Covering a greasy helix is awkward when polar groups sit among its hydrocarbon side chains: a binder has to shield the former from losing their hydrogen bonds while keeping water off the latter. That was the problem posed by this site on a peptidase C51 domain-containing protein from an unclassified Mesorhizobium.

The target sequence, possibly one domain of the protein: MYMDGEEGPEWLWCAGFSFFILYQASYLLKQKAPMKSAVGVDTVVDRAKAAGNFLSEKDAKTTAGKARIRPGSFFLVRANPSHWSHMGIVSDAGDTTFNTCEGNSNDNGSSNGYEALERVRNYAGKDFVVWS

The starting minibinder, 75 residues long: LAGVMIPIIKLLRKNPKEFDKFFKRLVKKFEEGMSDKEIEKYSKDFNKLKKKIDKKDPKLKKEVEKMVEEEKAAQ

Predicted complex (target, then binder):
Amino acid sequence: MYMDGEEGPEWLWCAGFSFFILYQASYLLKQKAPMKSAVGVDTVVDRAKAAGNFLSEKDAKTTAGKARIRPGSFFLVRANPSHWSHMGIVSDAGDTTFNTCEGNSNDNGSSNGYEALERVRNYAGKDFVVWS
Amino acid sequence: LAGVMIPIIKLLRKNPKEFDKFFKRLVKKFEEGMSDKEIEKYSKDFNKLKKKIDKKDPKLKKEVEKMVEEEKAAQ
Repeated sequence: MYMDGEEGPEWLWCAGFSFFILYQASYLLKQKAPMKSAVGVDTVVDRAKAAGNFLSEKDAKTTAGKARIRPGSFFLVRANPSHWSHMGIVSDAGDTTFNTCEGNSNDNGSSNGYEALERVRNYAGKDFVVWS
Repeated sequence: LAGVMIPIIKLLRKNPKEFDKFFKRLVKKFEEGMSDKEIEKYSKDFNKLKKKIDKKDPKLKKEVEKMVEEEKAAQ
């Protein structure tokens, strides 16, 4: 049975973090956030495509596409061609890797601690949401 | 927008106890769904906490303010 269940508690942390940061930046700038929060990463992708903000892995590997991946862009982890399983915020886009900030929780039992984690990821299997 | 997001993340990473408290509330609200009014209310409450954090870290406060002003000037 297909479920939005890959978007269960762990998805809520990654999406929740990403949109929290987007909303606070928009609030401080006195402007409308460019995207409404979504329960699932697949919905984020649909909204990005409809708005013209989706940047595929193929395009991200080009010089022109990579230049669009500015700090604050979202990255999306693709599980298969029609499903994305994780997301976060790009802090810096390099030639072969990019740096991220991601919401995560301690999964060792009760999840009482949430934190923003920094990671380095490659471009394989990643798509992006760009804000300009 | 992007220029403001990064220093906000810095602020949260330097203040993990405050971040954890507010993030727990956000996650619970996401499960229930949030209207635009609820998001604005939550943002106002977070910014009251941010004022407390700003007193403890005036350098980061200035960094956030600088990026907000730069982004506004570009608009």

The binder's four helices gathered around the target helix running from L12 to L29, with binder helices 1 and 2 also reaching nearby strands. All structures and outcomes here were computed, not measured, with each effect judged by comparing predicted interfaces. Each mutant was made from, and compared with, the best design so far, called the template.

## Mutant 1: I6L and D36N

In binder helix 1, I6 rested against target P71 and S91, while D36 in helix 3 only grazed target K36. With leucine and asparagine in their places, computed binding went down. L6 kept S91 but lost P71, and N36 had no lasting partner. Either the altered branching or the lost charge could have been responsible, and neither change was kept.

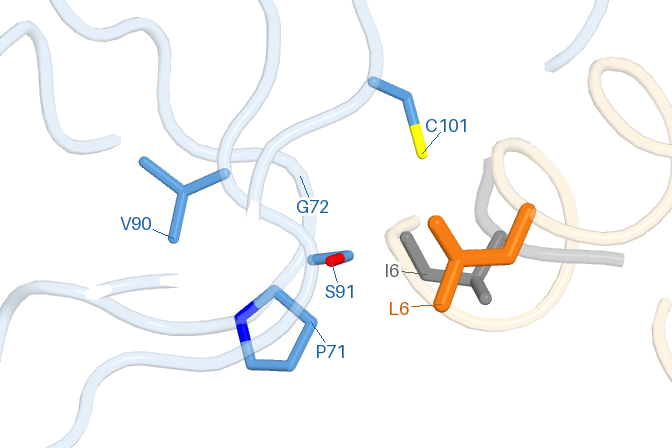
I6L near target P71 and S91, with the old side chain in gray, the new one in orange and target residues in blue. Dashes in these pictures mark polar contacts in a single prediction; the text goes by what most predictions agree on, which may be fewer bonds.

## Mutant 2: I39M

Methionine replaced I39, a helix 3 residue that touched target Y23. The modelled interface improved, and this became the template. M39 held on to Y23 and also reached target F19 and S37, suggesting that the longer, flexible chain filled space that isoleucine could not.

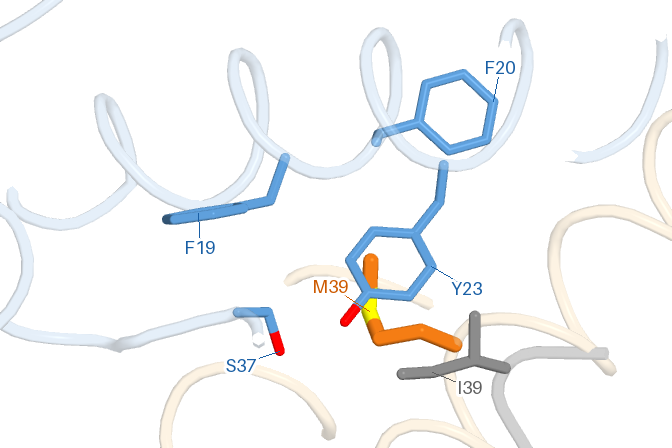
I39M among target F19, F20, Y23 and S37.

## Mutant 3: I6M and V64Y

Binder I6, against target P71 and S91, became methionine, and V64 in helix 4, which brushed target L28, became tyrosine. The pair was predicted to improve binding, and both changes were carried forward. M6 touched only S91, but binder A2 picked up P71. Y64 lay lightly against target Q24 and L28. These modest shifts did not clearly explain the gain or assign it to either change.

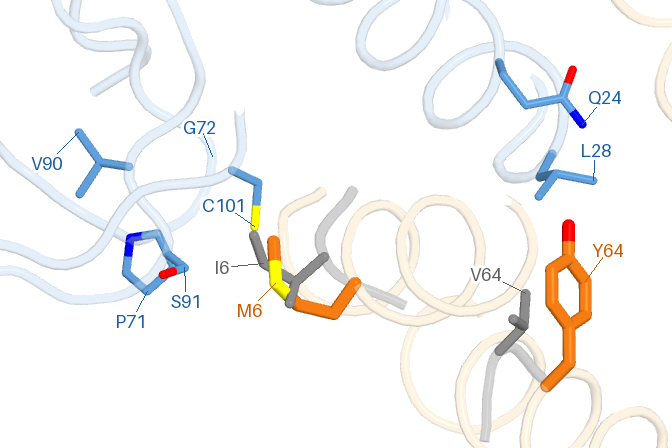
I6M and V64Y with target Q24, L28, P71 and S91.

## Mutant 4: S43N

S43 in binder helix 3 hydrogen-bonded to target Q24 and leaned on target Y27. When it became asparagine, the modelled interface deteriorated, so serine stayed. N43 made only glancing contacts with target F20, Y23, Q24 and Y27, and the hydrogen bond disappeared. In this template, the larger amide apparently fitted less well than the hydroxyl.

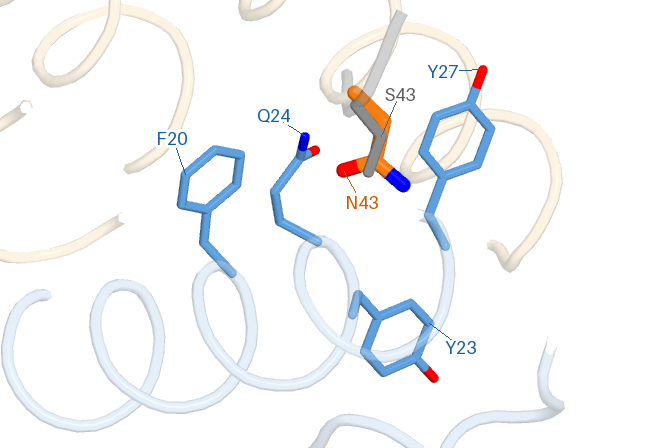
S43N beside target F20, Y23, Q24 and Y27.

## Mutant 5: I8M and E31L

Methionine replaced binder I8, which lay across target Q24, A25 and L28 from helix 1, and leucine replaced E31, which met target L12 from helix 2. Computed binding fell, and both were discarded. M8 traded L28 for target I21, while L31 still touched L12. Binder F30 also lost its hold on target L12, A15 and A38, so disturbing a neighbor may have been part of the cost.

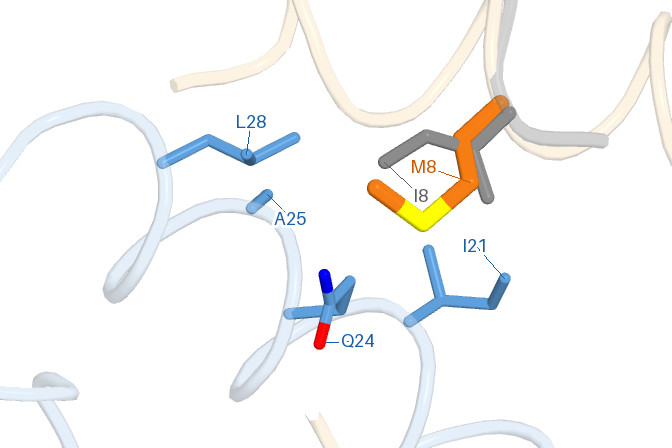
I8M against target I21, Q24, A25 and L28.

## Mutant 6: R13Q and E71L

R13 in binder helix 1 formed a salt bridge with target E118 and a hydrogen bond to the backbone of target A116. E71 in helix 4 rested on target L29. Changing them to glutamine and leucine was predicted to impair binding severely, and the template stood. Q13 preserved the backbone bond, but a neutral amide cannot form a salt bridge. L71 lost steady contact, and binder Q75 let go of target L29 and Q31. The missing charge pair was a plausible cause, though both regions suffered.

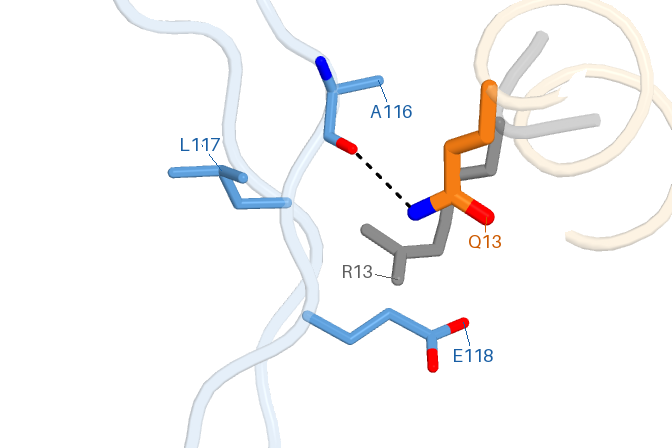
R13Q next to target A116, L117 and E118.

## Mutant 7: M39W

In the current template, binder M39 sat against target F20 and Y23. With tryptophan there, computed binding went up, and the change was adopted. W39 contacted target F19, F20, Y23 and S37, and hydrogen-bonded to S37. An indole probably suited this spot because it offers a broad face to aromatic neighbors and an NH to a polar one.

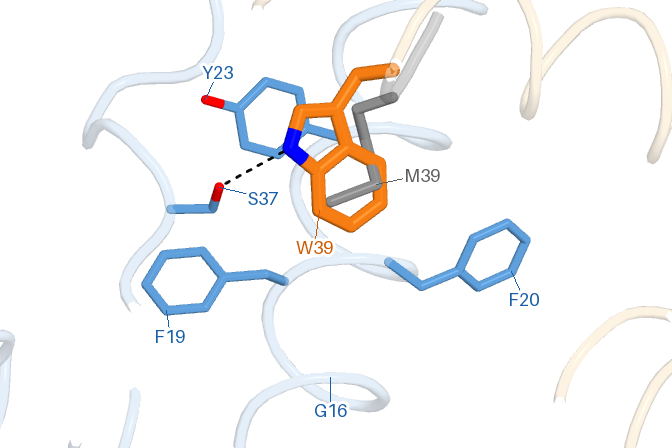
M39W surrounded by target F19, F20, Y23 and S37.

## Mutant 8: S43N alongside W39

Binder S43, still bonded to target Q24 and touching target Y27, was changed to asparagine in the tryptophan-bearing template. This was predicted to impair binding and was not retained. N43 touched Q24 and Y27, but its hydrogen bond went to the backbone of target Y23. That bond may have been a poor substitute, and binder E40 also lost contact with Y27.

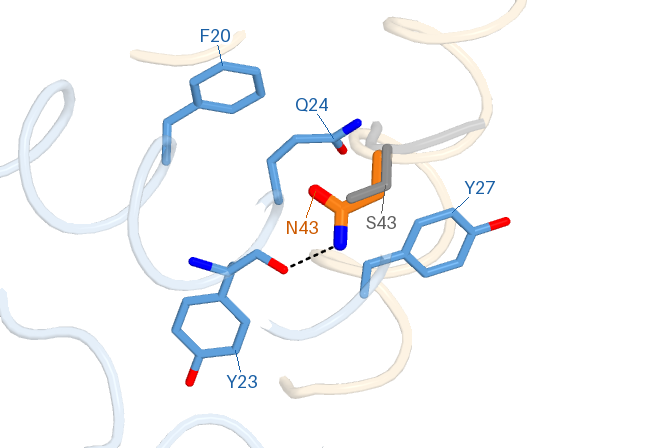
S43N with target Y23, Q24 and Y27.

## Mutant 9: F30Y

F30 in binder helix 2 nestled among target L12, A15, G16, F19, A38 and V39. Tyrosine left computed binding about level, so the template kept phenylalanine. Y30 held the same contacts and added a hydrogen bond to the backbone of A38. That bond perhaps only repaid the cost of taking the hydroxyl out of water.

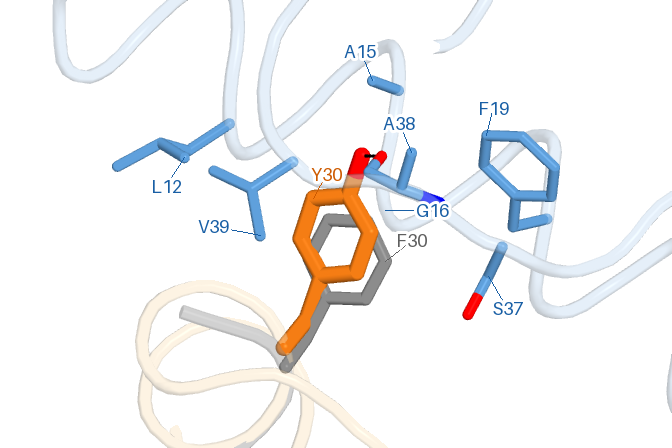
F30Y among target L12, A15, G16, F19, A38 and V39.

## Mutant 10: F30I and E31V

The same binder ring, spanning the target helix and the loop at target A38 and V39, became isoleucine, while E31, on target L12, became valine. The modelled interface deteriorated sharply, and the pair was dropped. I30 reached only target G16, and V31 merely skimmed V39. A short, branched chain probably could not fill the ring's space, although the valine may have contributed, as neither residue is ideal in a helix.

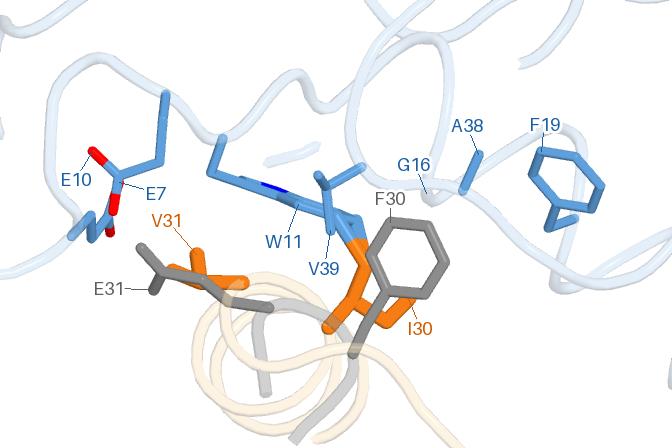
F30I and E31V near target G16, F19, A38 and V39.

## Mutant 11: W39I

This change restored the original isoleucine in place of binder W39, which engaged target F19, F20, Y23 and S37. Computed binding dropped steeply, so tryptophan remained. I39 touched only Y23, and its side chain had no way to bond to S37. Together with the methionine result, this suggested that the position rewarded reach and hydrophobic surface.

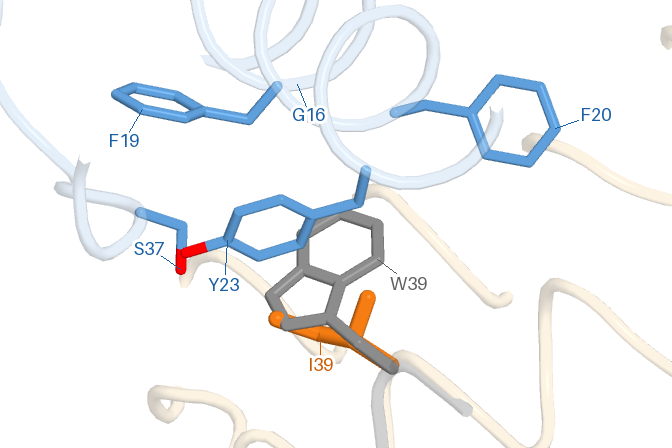
W39I beside target F19, F20, Y23 and S37.

## Mutant 12: A2S and F46Y

Two binder residues each gained a hydroxyl: A2 in helix 1, which touched target P71, and F46 in helix 3, which lay on target F20 and Q24. Together they were predicted to impair binding, and neither was kept. S2 hydrogen-bonded to the P71 backbone, and Y46 retained its predecessor's partners. Elsewhere, binder D20 lost its bond to the backbone of target Y114. Partly burying polar groups may have been costly, but the contacts offered no clear answer.

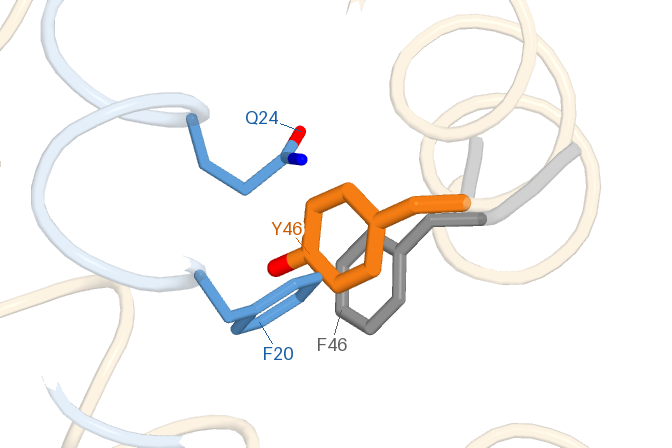
F46Y against target F20 and Q24.

## Mutant 13: W39E and K72Y

Glutamate replaced binder W39 among target F19, F20, Y23 and S37, and tyrosine replaced K72 in helix 4, which was in faint contact with target L28 and L29. Computed binding went far down, leaving the template unchanged. E39 touched and hydrogen-bonded to Y23 alone, while Y72 settled on target L29 and K30. Exchanging the indole for a charge in an aromatic patch was the likelier culprit, given the W39I result, though it was not tested alone.

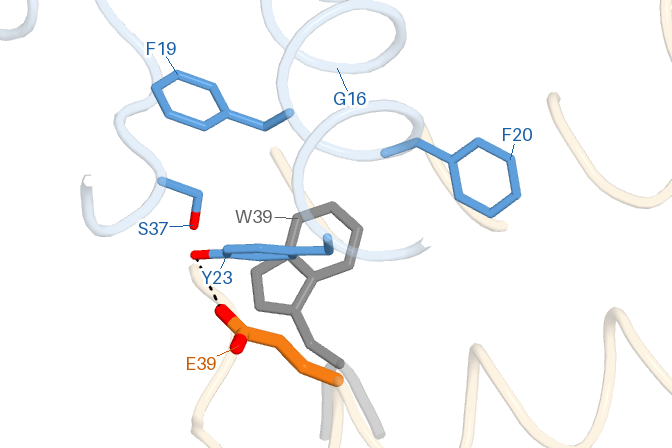
W39E with target F19, F20, Y23 and S37.

## Mutant 14: F23S and E31R

In binder helix 2, F23 sat among target W13, F20 and Y114, and E31 touched target L12. With serine and arginine substituted, the modelled interface deteriorated badly, and the mutant was set aside. The binder shifted on the target, S23 kept only F20, and R31 found no stable partner. The ring may have helped hold the binder in position, but its loss could not be separated from the charge reversal.

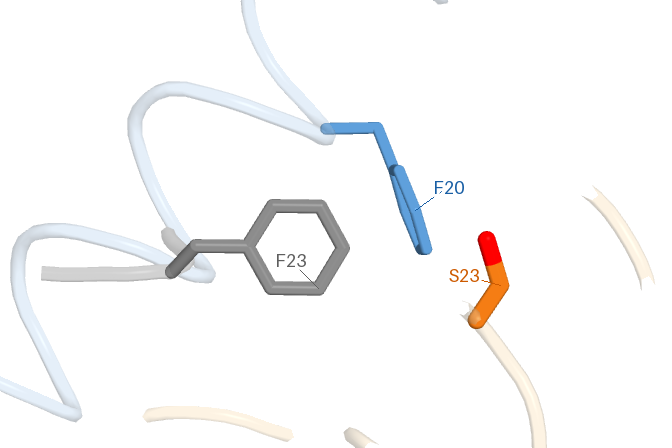
F23S near target F20, with the old binder overlaid on the new pose.

## Mutant 15: P7L and S43N

Leucine replaced P7, a helix 1 residue with no consistent target contact, and asparagine again replaced S43, the partner of target Q24 and Y27. Computed binding rose, and both changes entered the template. L7 also stayed clear of the target, while N43 now hydrogen-bonded to Q24 and lay against Q24 and Y27. Binder L1, V4 and M5 gained contacts with target P34, L28 and A25, respectively.

S43N alone had lowered computed binding on this same template, so P7L made the difference, by itself or in concert with it. Proline lacks the backbone NH used in helical hydrogen bonds, and removing it may have let helix 1 seat better.

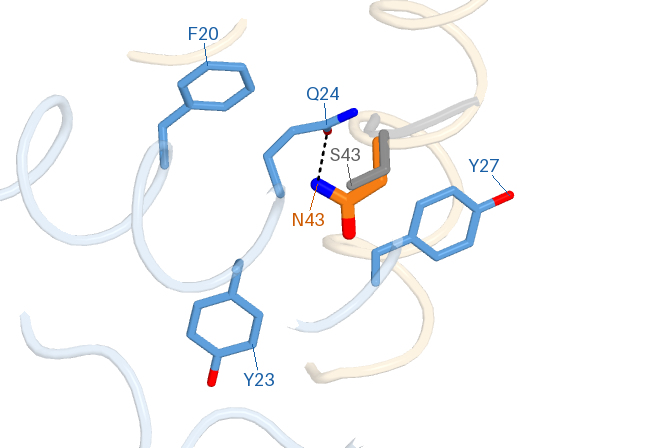
S43N alongside target F20, Y23, Q24 and Y27.

## Mutant 16: F22V

F22 in binder helix 2 leaned on target F20. Shortening it to valine was predicted to impair binding, so phenylalanine stayed. V22 made no sustained target contact. Binder L12 now touched F20, but apparently did not make up for the missing ring.

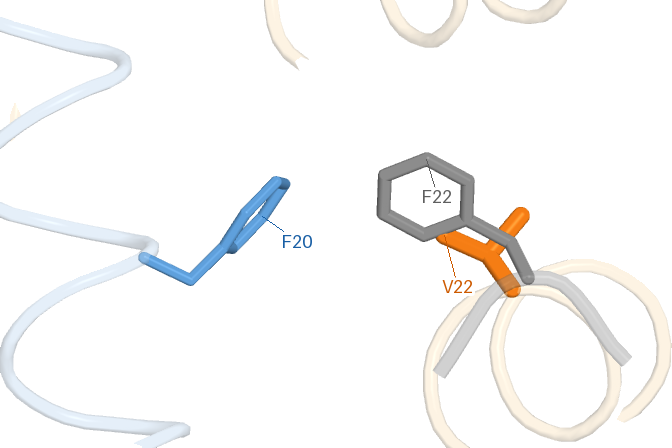
F22V next to target F20.

## What this target wants from a binder

The best design was mutant 15, carrying I6M, P7L, I39W, S43N and V64Y. Its computed binding was far above that of the start, and its interface was predicted with confidence.

Its sequence: LAGVMMLIIKLLRKNPKEFDKFFKRLVKKFEEGMSDKEWEKYNKDFNKLKKKIDKKDPKLKKEYEKMVEEEKAAQ

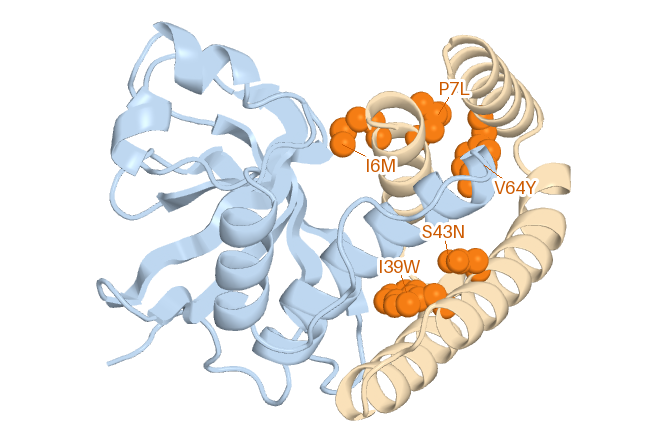
The whole final complex, with the target in pale blue, the binder in pale orange and side chains that differ from the start as orange spheres.

The predictions favored large aromatic side chains around target F19, F20 and Y23. The evidence was clearest at binder position 39, where tryptophan beat methionine and methionine beat isoleucine. Position 22 preferred phenylalanine to valine, and position 30 accepted phenylalanine or tyrosine. Paired changes also pointed, less directly, to keeping binder F23 among target W13, F20 and Y114, and binder R13 opposite target E118.

Along helix 1, the favored models laid hydrophobic V4, M5, I8 and I9 over a patch including target I21, A25 and I89, with leucine rather than proline at binder position 7. Position 43 did best with a small polar side chain bonded to target Q24, which asparagine managed only in company with P7L.

The predictions argued against shrinking the interface aromatics and, more tentatively, against putting a charge among them or neutralizing binder R13. They also gave little reason to chase hydrogen bonds for their own sake: the one gained with binder W39 came with broader packing, while the one added at position 30 brought no computed benefit.